# Side-chain swaps in a nanobody against a B12-binding domain

The target was a bacterial B12-binding domain-containing protein, possibly represented here by just one of its domains.

Target sequence: MQKKRILIGTLGVDQHEVGSRVVSRILRDAGMEVIYIGRFNTPKSIIKTTIEESVNVIGLSCYSWEYLSYVPELIDLLKKEGIDIPVVVGGGIFTKSDELKLKEIGVQAVFGPGTSSDRIVQGIEQVIQKVSNETI

Its binding site combined loops bearing a phenylalanine and an arginine, a short hydrophobic stretch of strand, and helical surfaces rich in polar and charged side chains. The binder was a nanobody of 118 residues.

Starting sequence: EVQLQESGGGLVQAGGSLRLSCAASGSTLSNYNVGWYRQAPGKQREVVAVINKYGITLYVDSVKGRFTISRDNAKNTVYLQMNSLKPEDTAVYYCNVEDYYNPDDQEWGKGTLVTVSS

In silico complex, binder last:
């Protein structure tokens, strides 16, 4: 059985938690194990929790422009540490150009506002399946 | 239940320094994100500085380089060193703790007044 252990949190001083709590509920209802870490997370703190909790996917709920700096920093740190854990991003206002740029730097999926719960679950499951196939 | 007591507020001239303390009782702070917030008259309470469970600090732009948050887990106490104080830093300062994995598990202090005169 593939592990479906998902980290969900927000970065920086962003205090918007409603969306990330809703996503956490959706993923748990779908049978995933969710490690919810709320707010005030940095790239370094996310990496520490990822290792401590044996997380399979890092999910970032982004409602402020802070993601433009923190997400690239997280991706860079994961590469430097040799950690092959996919990052997905959701909850922000993303243009098509923003989505393409995030995927180019290594984000595995971007979920815009209004993405249905079924599409979020399916997207996370596809990310997990893709990484497992590549790692074997 | 965590109980919080702030101290160290007072009147200071612009350019001066103060050190706020937040002593916790009833539980340890080692699994908490700890923050300092402030509320000026007629304004909403706003975050100032946070030290997360792993000891990593975050600051809002208006205080970066002037304020330093620190945590002494052995003393169950969090500090806010405030340097180069400005009149716009005048506010009631509140300590907050929230559980790292369960943010609804949080507590607030009663606040300590900081007044910065020009």
């Amino acid at each position: 059985m593939q592990k479906k252990r998902i980290l969900i949190g927000t970065l920086g001083v962003d205090q918007h938690e409603v969306g990330s709590r809703v996503v956490s509920r959706i993923l748990r209802d779908a049978g995933m194990e969710v490690i919810y870490i709320g707010r005030f997370n940095t790239p370094k703190s996310i990496i520490k929790t990822t290792i401590e909790e044996s997380v399979n996917v890092i999910g970032l709920s982004c409602y402020s422009w802070e993601y433009l700096s923190y997400v690239p920093e997280l991706i860079d740190l994961l590469k430097k540490e040799g950690i092959d854990i996919p990052v997905v991003v959701g909850g922000g206002i993303f243009t098509k150009s923003d989505e393409l740029k995030l995927k180019e730097i290594g984000v595995q999926a971007v979920f815009g506002p209004g993405t249905s719960s079924d599409r979020i679950v399916q997207g996370i499951e596809q990310v997990i399946q893709k990484v497992s196939n590549e790692t074997i | 239940e965590v109980q919080l007591q702030e101290s160290g507020g007072g009147l200071v001239q612009a350019g001066g320094s103060l050190r706020l303390s937040c002593a916790a009782s009833g539980s340890t702070l080692s699994n908490y994100n700890v923050g300092w917030y402030r509320q000026a008259p007629g304004k909403q309470r706003e975050v100032v500085a946070v030290i997360n469970k792993y000891g990593i600090t975050l600051y809002v732009d208006s205080v970066k380089g002037r304020f330093t948050i620190s945590r002494d887990n052995a003393k169950n106490t969090v500090y806010l060193q405030m340097n180069s104080l400005k009149p716009e830093d005048t506010a009631v300062y509140y300590c907050n703790v929230e559980d790292y994995y369960n943010p609804d598990d949080q507590e607030w202090g009663k606040g300590t007044l900081v007044t910065v005169s020009s």

Residues are numbered sequentially along each chain, not by an antibody scheme. All structures and binding outcomes were computed, and none was tested experimentally. Each candidate was made from the baseline, the best design up to that point, and compared with it.

## Candidate 1: Phe59 and Arg99

Phenylalanine in place of Tyr59 in CDR2, with arginine in place of Asp99 in CDR3, was predicted to diminish binding sharply. One swap removed a hydroxyl and the other reversed a charge. Neither original residue touched the target consistently, and the candidate could not be placed reliably, so contacts did not explain the loss. The starting design remained the baseline.

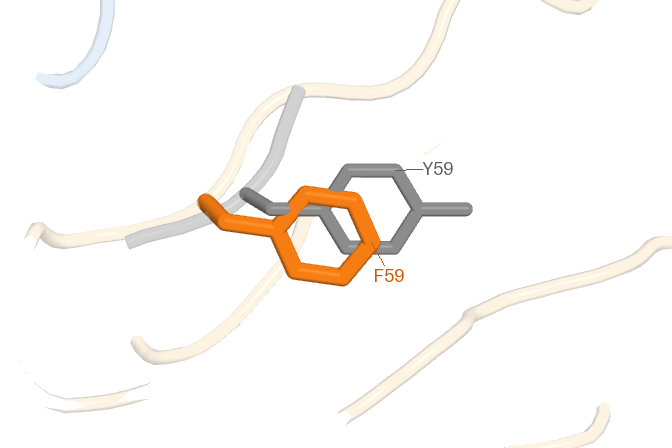
Phenylalanine (orange) in place of Tyr59 (gray), with no target residue (blue in these close-ups) near enough to draw. Here and below, any dashes link polar atoms that lie close in one sampled model; a bond that most other predictions lack is treated as absent in the text.

## Candidate 2: Ile29 and Phe59

With isoleucine in place of Leu29 in CDR1 and phenylalanine in place of Tyr59, the nanobody was expected to be a weaker binder. Both swaps were conservative and lay at positions without lasting target contacts, yet the modeled binding arrangement was uncertain. The cause was unclear, and the pair was set aside.

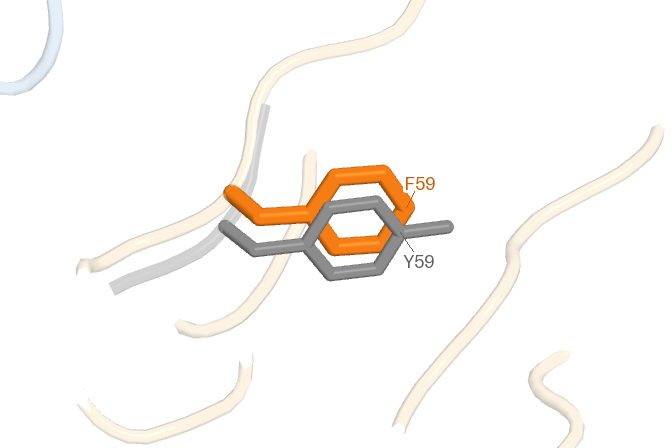
Phenylalanine in place of Tyr59, with no target residue in drawing range.

## Candidate 3: Arg30, Pro57 and Arg99

Arginine in place of Ser30, proline in place of Thr57 and arginine in place of Asp99 were together predicted to diminish binding. These swaps, one in each CDR, added positive charge and restricted the backbone. None removed a persistent target contact, and no dependable complex emerged to explain the result. The baseline stood.

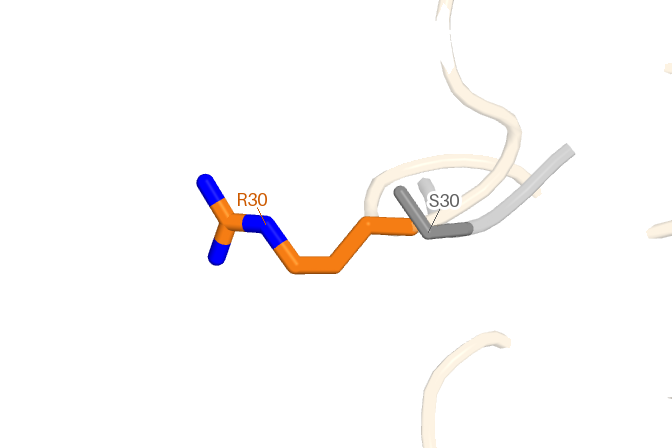
Arginine in place of Ser30, with no target residue close enough to show.

## Candidate 4: Leu100 and Asn104

Leucine in place of Tyr100 and asparagine in place of Asp104, both in CDR3, were expected to make a much weaker binder. In the baseline, Tyr100 rested against target Ile37 and Thr49 and hydrogen-bonded to the latter, while Asp104 formed a salt bridge with target Arg21.

Leucine lacks the hydroxyl and asparagine the charge, so both polar links were probably lost, although the candidate's position was too uncertain to confirm this. Neither swap was kept.

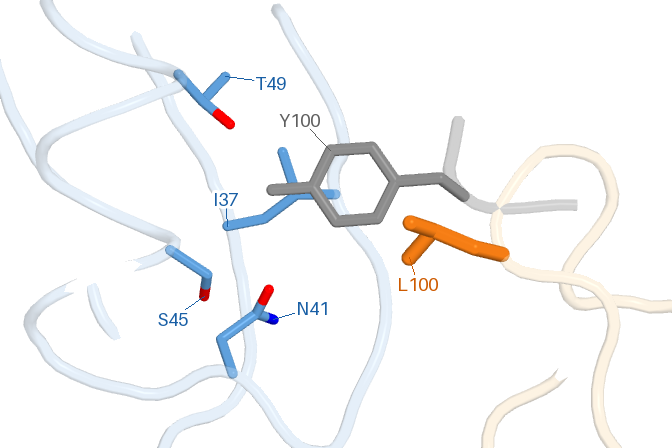
Leucine in place of Tyr100, beside target Ile37, Asn41, Ser45 and Thr49.

## Candidate 5: Tyr53 and Pro57

Tyrosine in place of Lys53 and proline in place of Thr57, both in CDR2, were predicted to boost binding. Lys53 had only grazed target Glu52, and neither new residue held a steady target contact. Nearby, binder Tyr54 gained a hydrogen bond to the backbone of target Thr49. Less favorably, binder Ile56 lost its packing against target Ser45, and binder Glu98 came near the like-charged target Glu17.

The benefit may have been indirect, perhaps through proline's restriction of loop shape, but the two swaps were not separated. This candidate became the baseline.

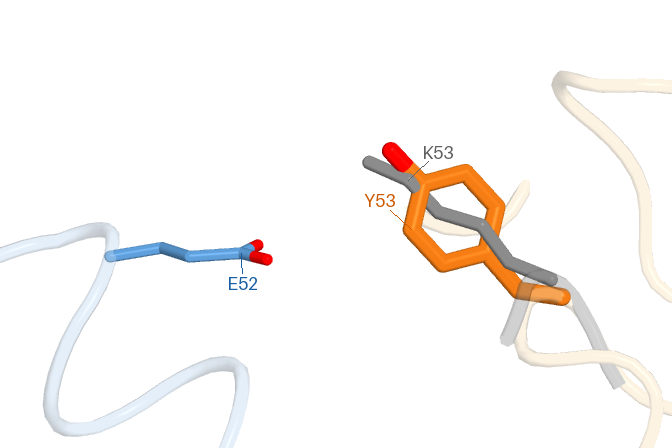
Tyrosine in place of Lys53, near target Glu52.

## Candidate 6: Phe59 and Arg99

On this baseline, phenylalanine in place of Tyr59 and arginine in place of Asp99 were expected to give a stronger binder. Position 59 brushed target Val13 before and after, and position 99 had no regular partner on the target, so direct contacts did not account for the gain.

The same pair had fared badly in candidate 1. Its effect evidently depended on Tyr53, Pro57 or both, showing how a swap's value can change with its surroundings. Both swaps were carried forward.

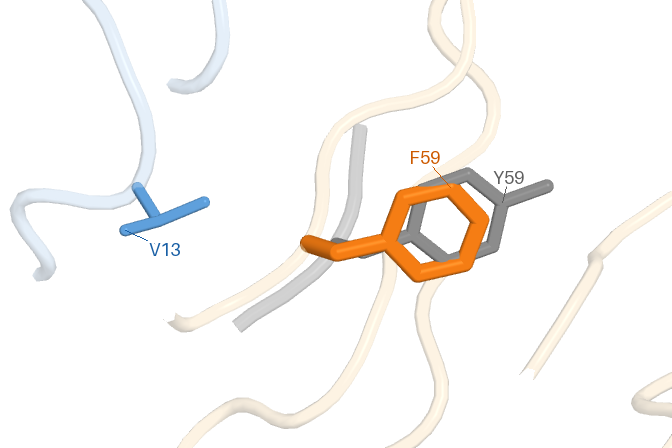
Phenylalanine in place of Tyr59, near target Val13.

## Candidate 7: Asn101 and Gln104

Asparagine in place of Tyr101 and glutamine in place of Asp104 were predicted to diminish binding greatly. In CDR3, Tyr101 had lain against target Ile35, Ile37, Thr49 and Glu53 and hydrogen-bonded to Glu53. The smaller asparagine merely skimmed target Tyr36 and Ile37. Neutral Gln104 reduced the salt bridge with target Arg21 to a glancing contact.

Other contacts shifted too: binder Asn33 gained packing against target Phe40, for example, while binder Val47 lost it. The new contacts apparently could not replace an aromatic ring and a charge pair, and the candidate was dropped.

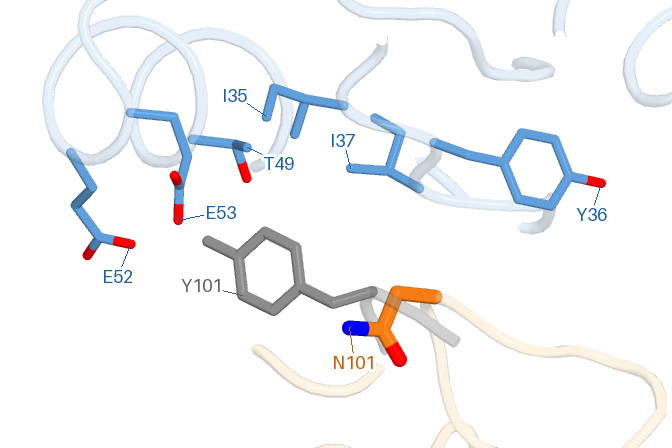
Asparagine in place of Tyr101, among target Ile35, Tyr36, Ile37, Thr49 and Glu53.

## Candidate 8: Leu52 and Asn101

A much weaker binder was expected from leucine in place of Asn52 and asparagine in place of Tyr101. Asn52, in CDR2, had hydrogen-bonded to the backbone of target Phe40, which a leucine side chain cannot do. Losing that bond along with the broad contacts of binder Tyr101 could explain why no convincing complex was found. The baseline was retained.

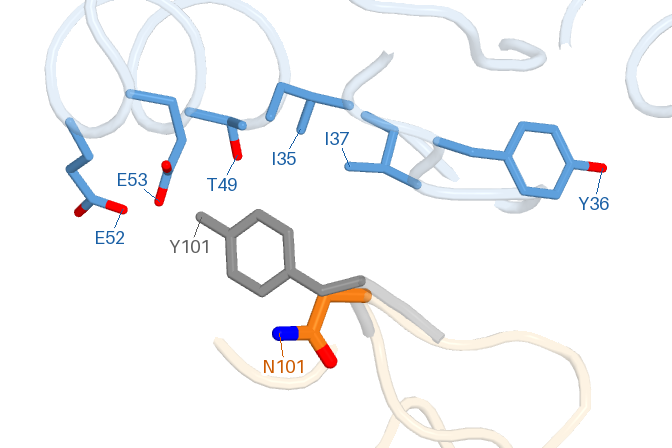
Asparagine in place of Tyr101, laid onto the earlier design's pose beside target Ile35, Ile37, Thr49 and Glu53.

## Candidate 9: Lys53 and Tyr59

Restoring lysine in place of Tyr53 and tyrosine in place of Phe59 was predicted to diminish binding substantially. Position 53 still lacked a stable target contact, and position 59 still brushed target Val13. Elsewhere, binder Tyr100 gained packing against target Thr49, but binder Asn33, Val47 and Asn52 lost their hydrogen bonds to target Arg39, Gln15 and Phe40, respectively.

This suggested that Tyr53, Phe59 or both helped seat the nanobody against the target's loops. Both stayed in the baseline.

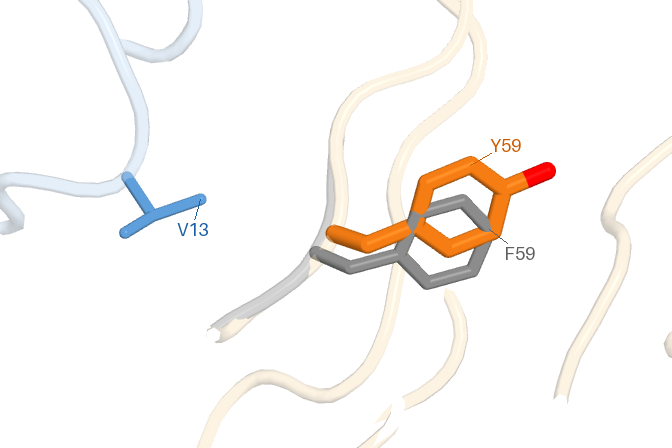
Tyrosine in place of Phe59, near target Val13.

## Candidate 10: Phe54 and Thr56

The candidate with phenylalanine in place of Tyr54 and threonine in place of Ile56, both in CDR2, was expected to be a far weaker binder. Phe54 still lay against target Ser45 and Lys48, but the tyrosine's hydrogen bonds to target Thr49 and Glu52 were gone. Ile56 had lightly touched target Thr42, Lys44 and Ser45, whereas Thr56 reached only Thr42. Binder Leu58 also lost its packing against target Gly12.

The missing hydroxyl was a plausible cause, though the threonine may have contributed. Both swaps were discarded.

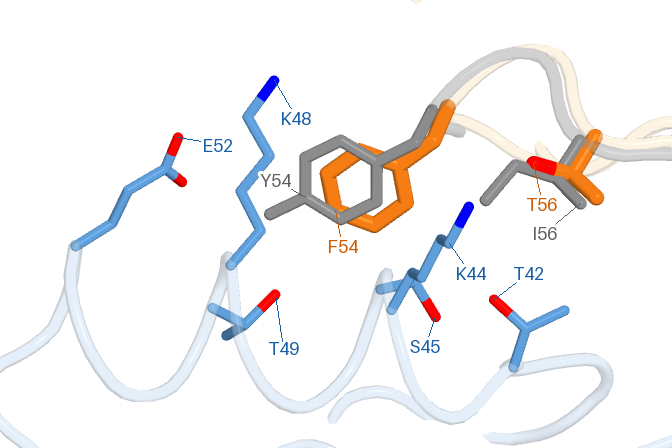
Phenylalanine in place of Tyr54 and threonine in place of Ile56, with target Thr42, Ser45, Lys48, Thr49 and Glu52.

## Candidate 11: Ile29, Arg30 and Ser55

Isoleucine in place of Leu29, arginine in place of Ser30 and serine in place of Gly55 were jointly predicted to boost binding. None of these CDR1 and CDR2 positions engaged the target steadily, before or after. A change in the loops' preferred shapes was possible, but the contacts offered no explanation. All three swaps entered the baseline.

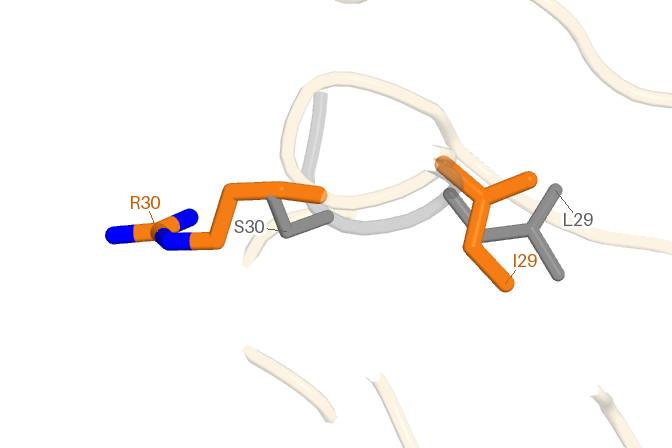
Isoleucine in place of Leu29 and arginine in place of Ser30, with no target residue near enough to draw.

## Candidate 12: Arg52 and Ser100

Arginine in place of Asn52 and serine in place of Tyr100 were predicted to diminish binding severely. Asn52 had bonded to the backbone of target Phe40, while Tyr100 had covered target Ile37 and bonded to target Thr49. Arginine may have been too bulky and serine too short for these roles, though no trustworthy placement was available to check. The baseline was unchanged.

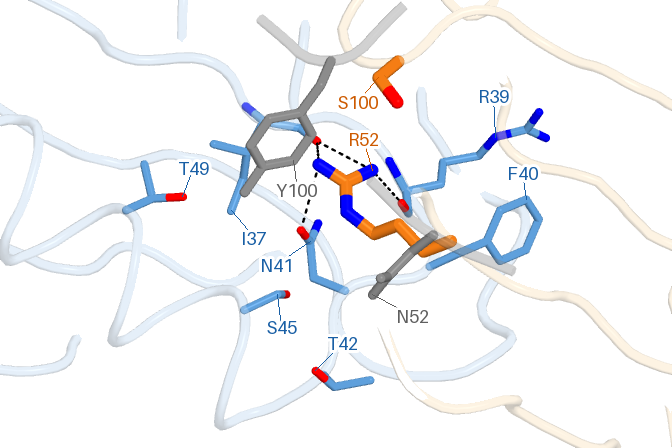
Arginine in place of Asn52 and serine in place of Tyr100, near target Ile37, Arg39, Phe40 and Thr49.

## Candidate 13: Gln52 and Glu54

With glutamine in place of Asn52 and glutamate in place of Tyr54, the design was expected to be a much weaker binder. Its position on the target was unresolved. Glutamine's extra methylene may have misaligned the amide that had bonded to target Phe40. Glutamate removed the ring that had rested on the target helix and may also have repelled target Glu52. Neither swap was adopted.

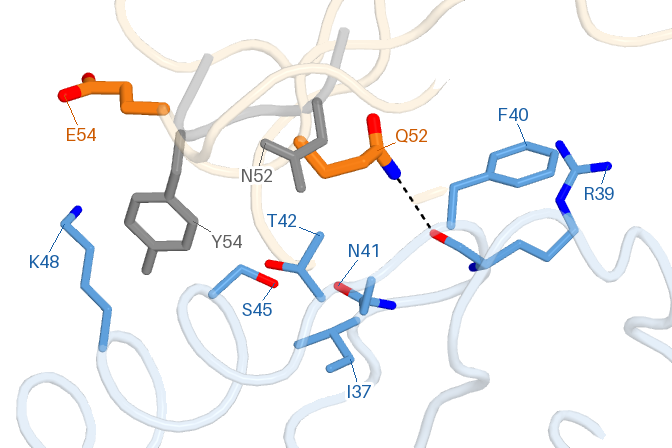
Glutamine in place of Asn52 and glutamate in place of Tyr54, near target Phe40, Thr42, Ser45 and Lys48.

## Candidate 14: Ser50 and Trp54

Serine in place of Val50 and tryptophan in place of Tyr54, both in CDR2, were predicted to leave binding about the same. Ser50 still met target Phe40. Trp54 preserved the packing against target Ser45, Lys48 and Glu52 and a hydrogen bond to Thr49, but not the bonds to Glu52 or the Thr49 backbone.

Target Gln15 lost its hydrogen bond with binder Val47 while gaining a bond and packing from binder Tyr37. Gains and losses may have balanced, and the baseline was kept.

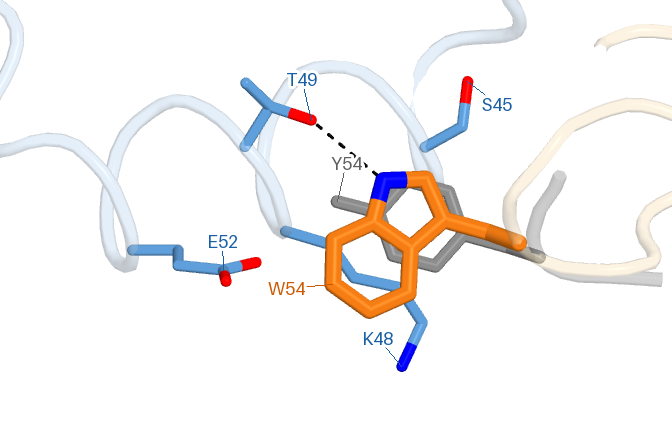
Tryptophan in place of Tyr54, beside target Ser45, Lys48, Thr49 and Glu52.

## Candidate 15: Ile59 and Asp98

Isoleucine in place of Phe59 and aspartate in place of Glu98 were expected to yield a far weaker binder. In CDR3, the shorter Asp98 kept the salt bridge with target Arg39 and remained near target Glu17. Ile59 lost the light touch on target Val13, and target Gln15 again exchanged its hydrogen bond with binder Val47 for one with binder Tyr37. These modest changes did not readily explain so large a loss. The candidate was set aside.

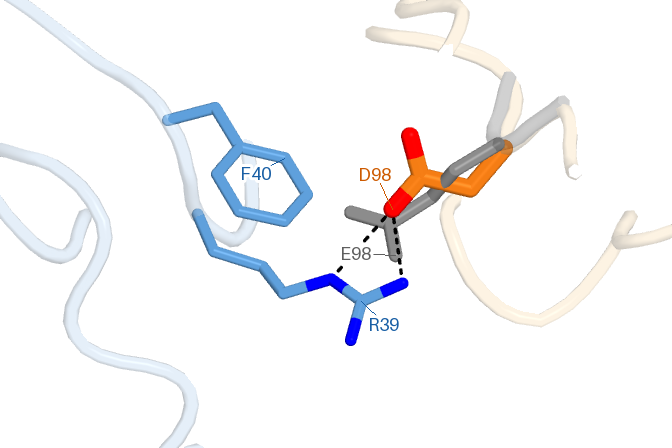
Aspartate in place of Glu98, beside target Arg39 and Phe40.

## Candidate 16: Arg56 and His104

Arginine in place of Ile56 and histidine in place of Asp104 were predicted to diminish binding steeply. Ile56 had grazed target Thr42, Lys44 and Ser45, so arginine might have been repelled by that lysine. Histidine could not supply the negative charge that had paired with target Arg21. Without a reliable complex, both explanations remained tentative, and neither swap was kept.

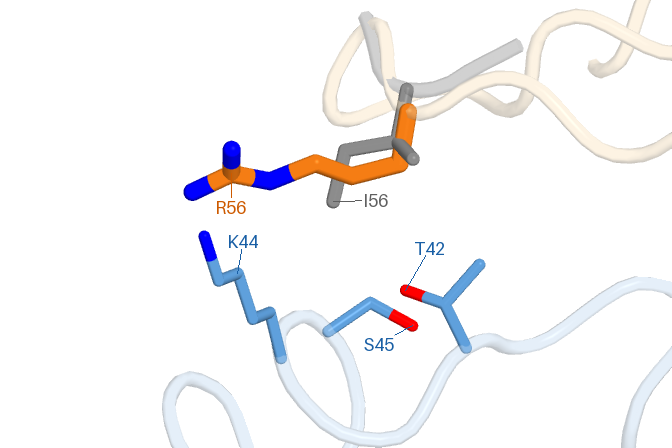
Arginine in place of Ile56, near target Thr42, Lys44 and Ser45.

## The accumulated swaps

Candidate 11 was the best design overall and was expected to be a much stronger binder than the starting nanobody. It carried Ile29, Arg30, Tyr53, Ser55, Pro57, Phe59 and Arg99, and its interface was predicted with moderate confidence.

Final sequence: EVQLQESGGGLVQAGGSLRLSCAASGSTIRNYNVGWYRQAPGKQREVVAVINYYSIPLFVDSVKGRFTISRDNAKNTVYLQMNSLKPEDTAVYYCNVERYYNPDDQEWGKGTLVTVSS

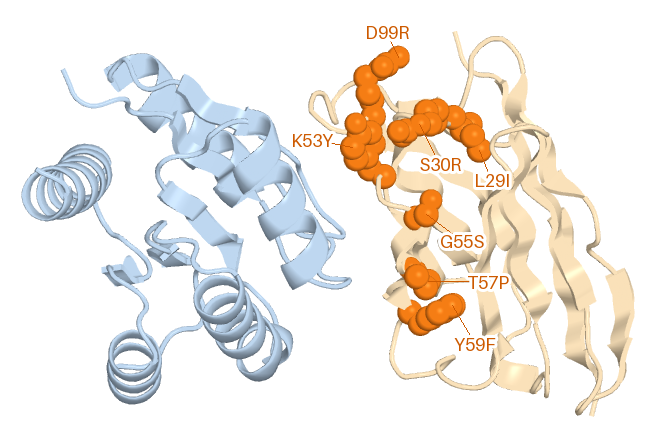
The final complex, with the target pale blue, the binder pale orange and the side chains that differ from the start as orange spheres.

## What the predictions favored

Along the target's helix and strand, the predictions favored aromatic side chains that could also form hydrogen bonds. Binder Tyr54 bonded to target Thr49 and Glu52, while binder Tyr100 and Tyr101 covered target Ile37 and bonded to target Thr49 and Glu53, respectively. Tryptophan was tolerated at binder position 54 when accompanied by Ser50.

At the target's loops, the favored design set nonpolar Val47, Val50 and Leu58 around target Phe40, and Val60 against target Val13. The compact amides of binder Asn33 and Asn52 reached the target backbone. Two binder acids, Glu98 and Asp104, paired with target Arg39 and Arg21.

The predictions argued against removing the ring or hydrogen-bonding group at binder positions 54, 100 and 101, replacing Asn52, taking the charge from Asp104, or combining Ile59 with Asp98. Each of these warnings came from swaps made in pairs. The predicted gains came from preserving the main contacts while changing CDR residues that had little or no contact with the target, and their value could depend on which other swaps were present.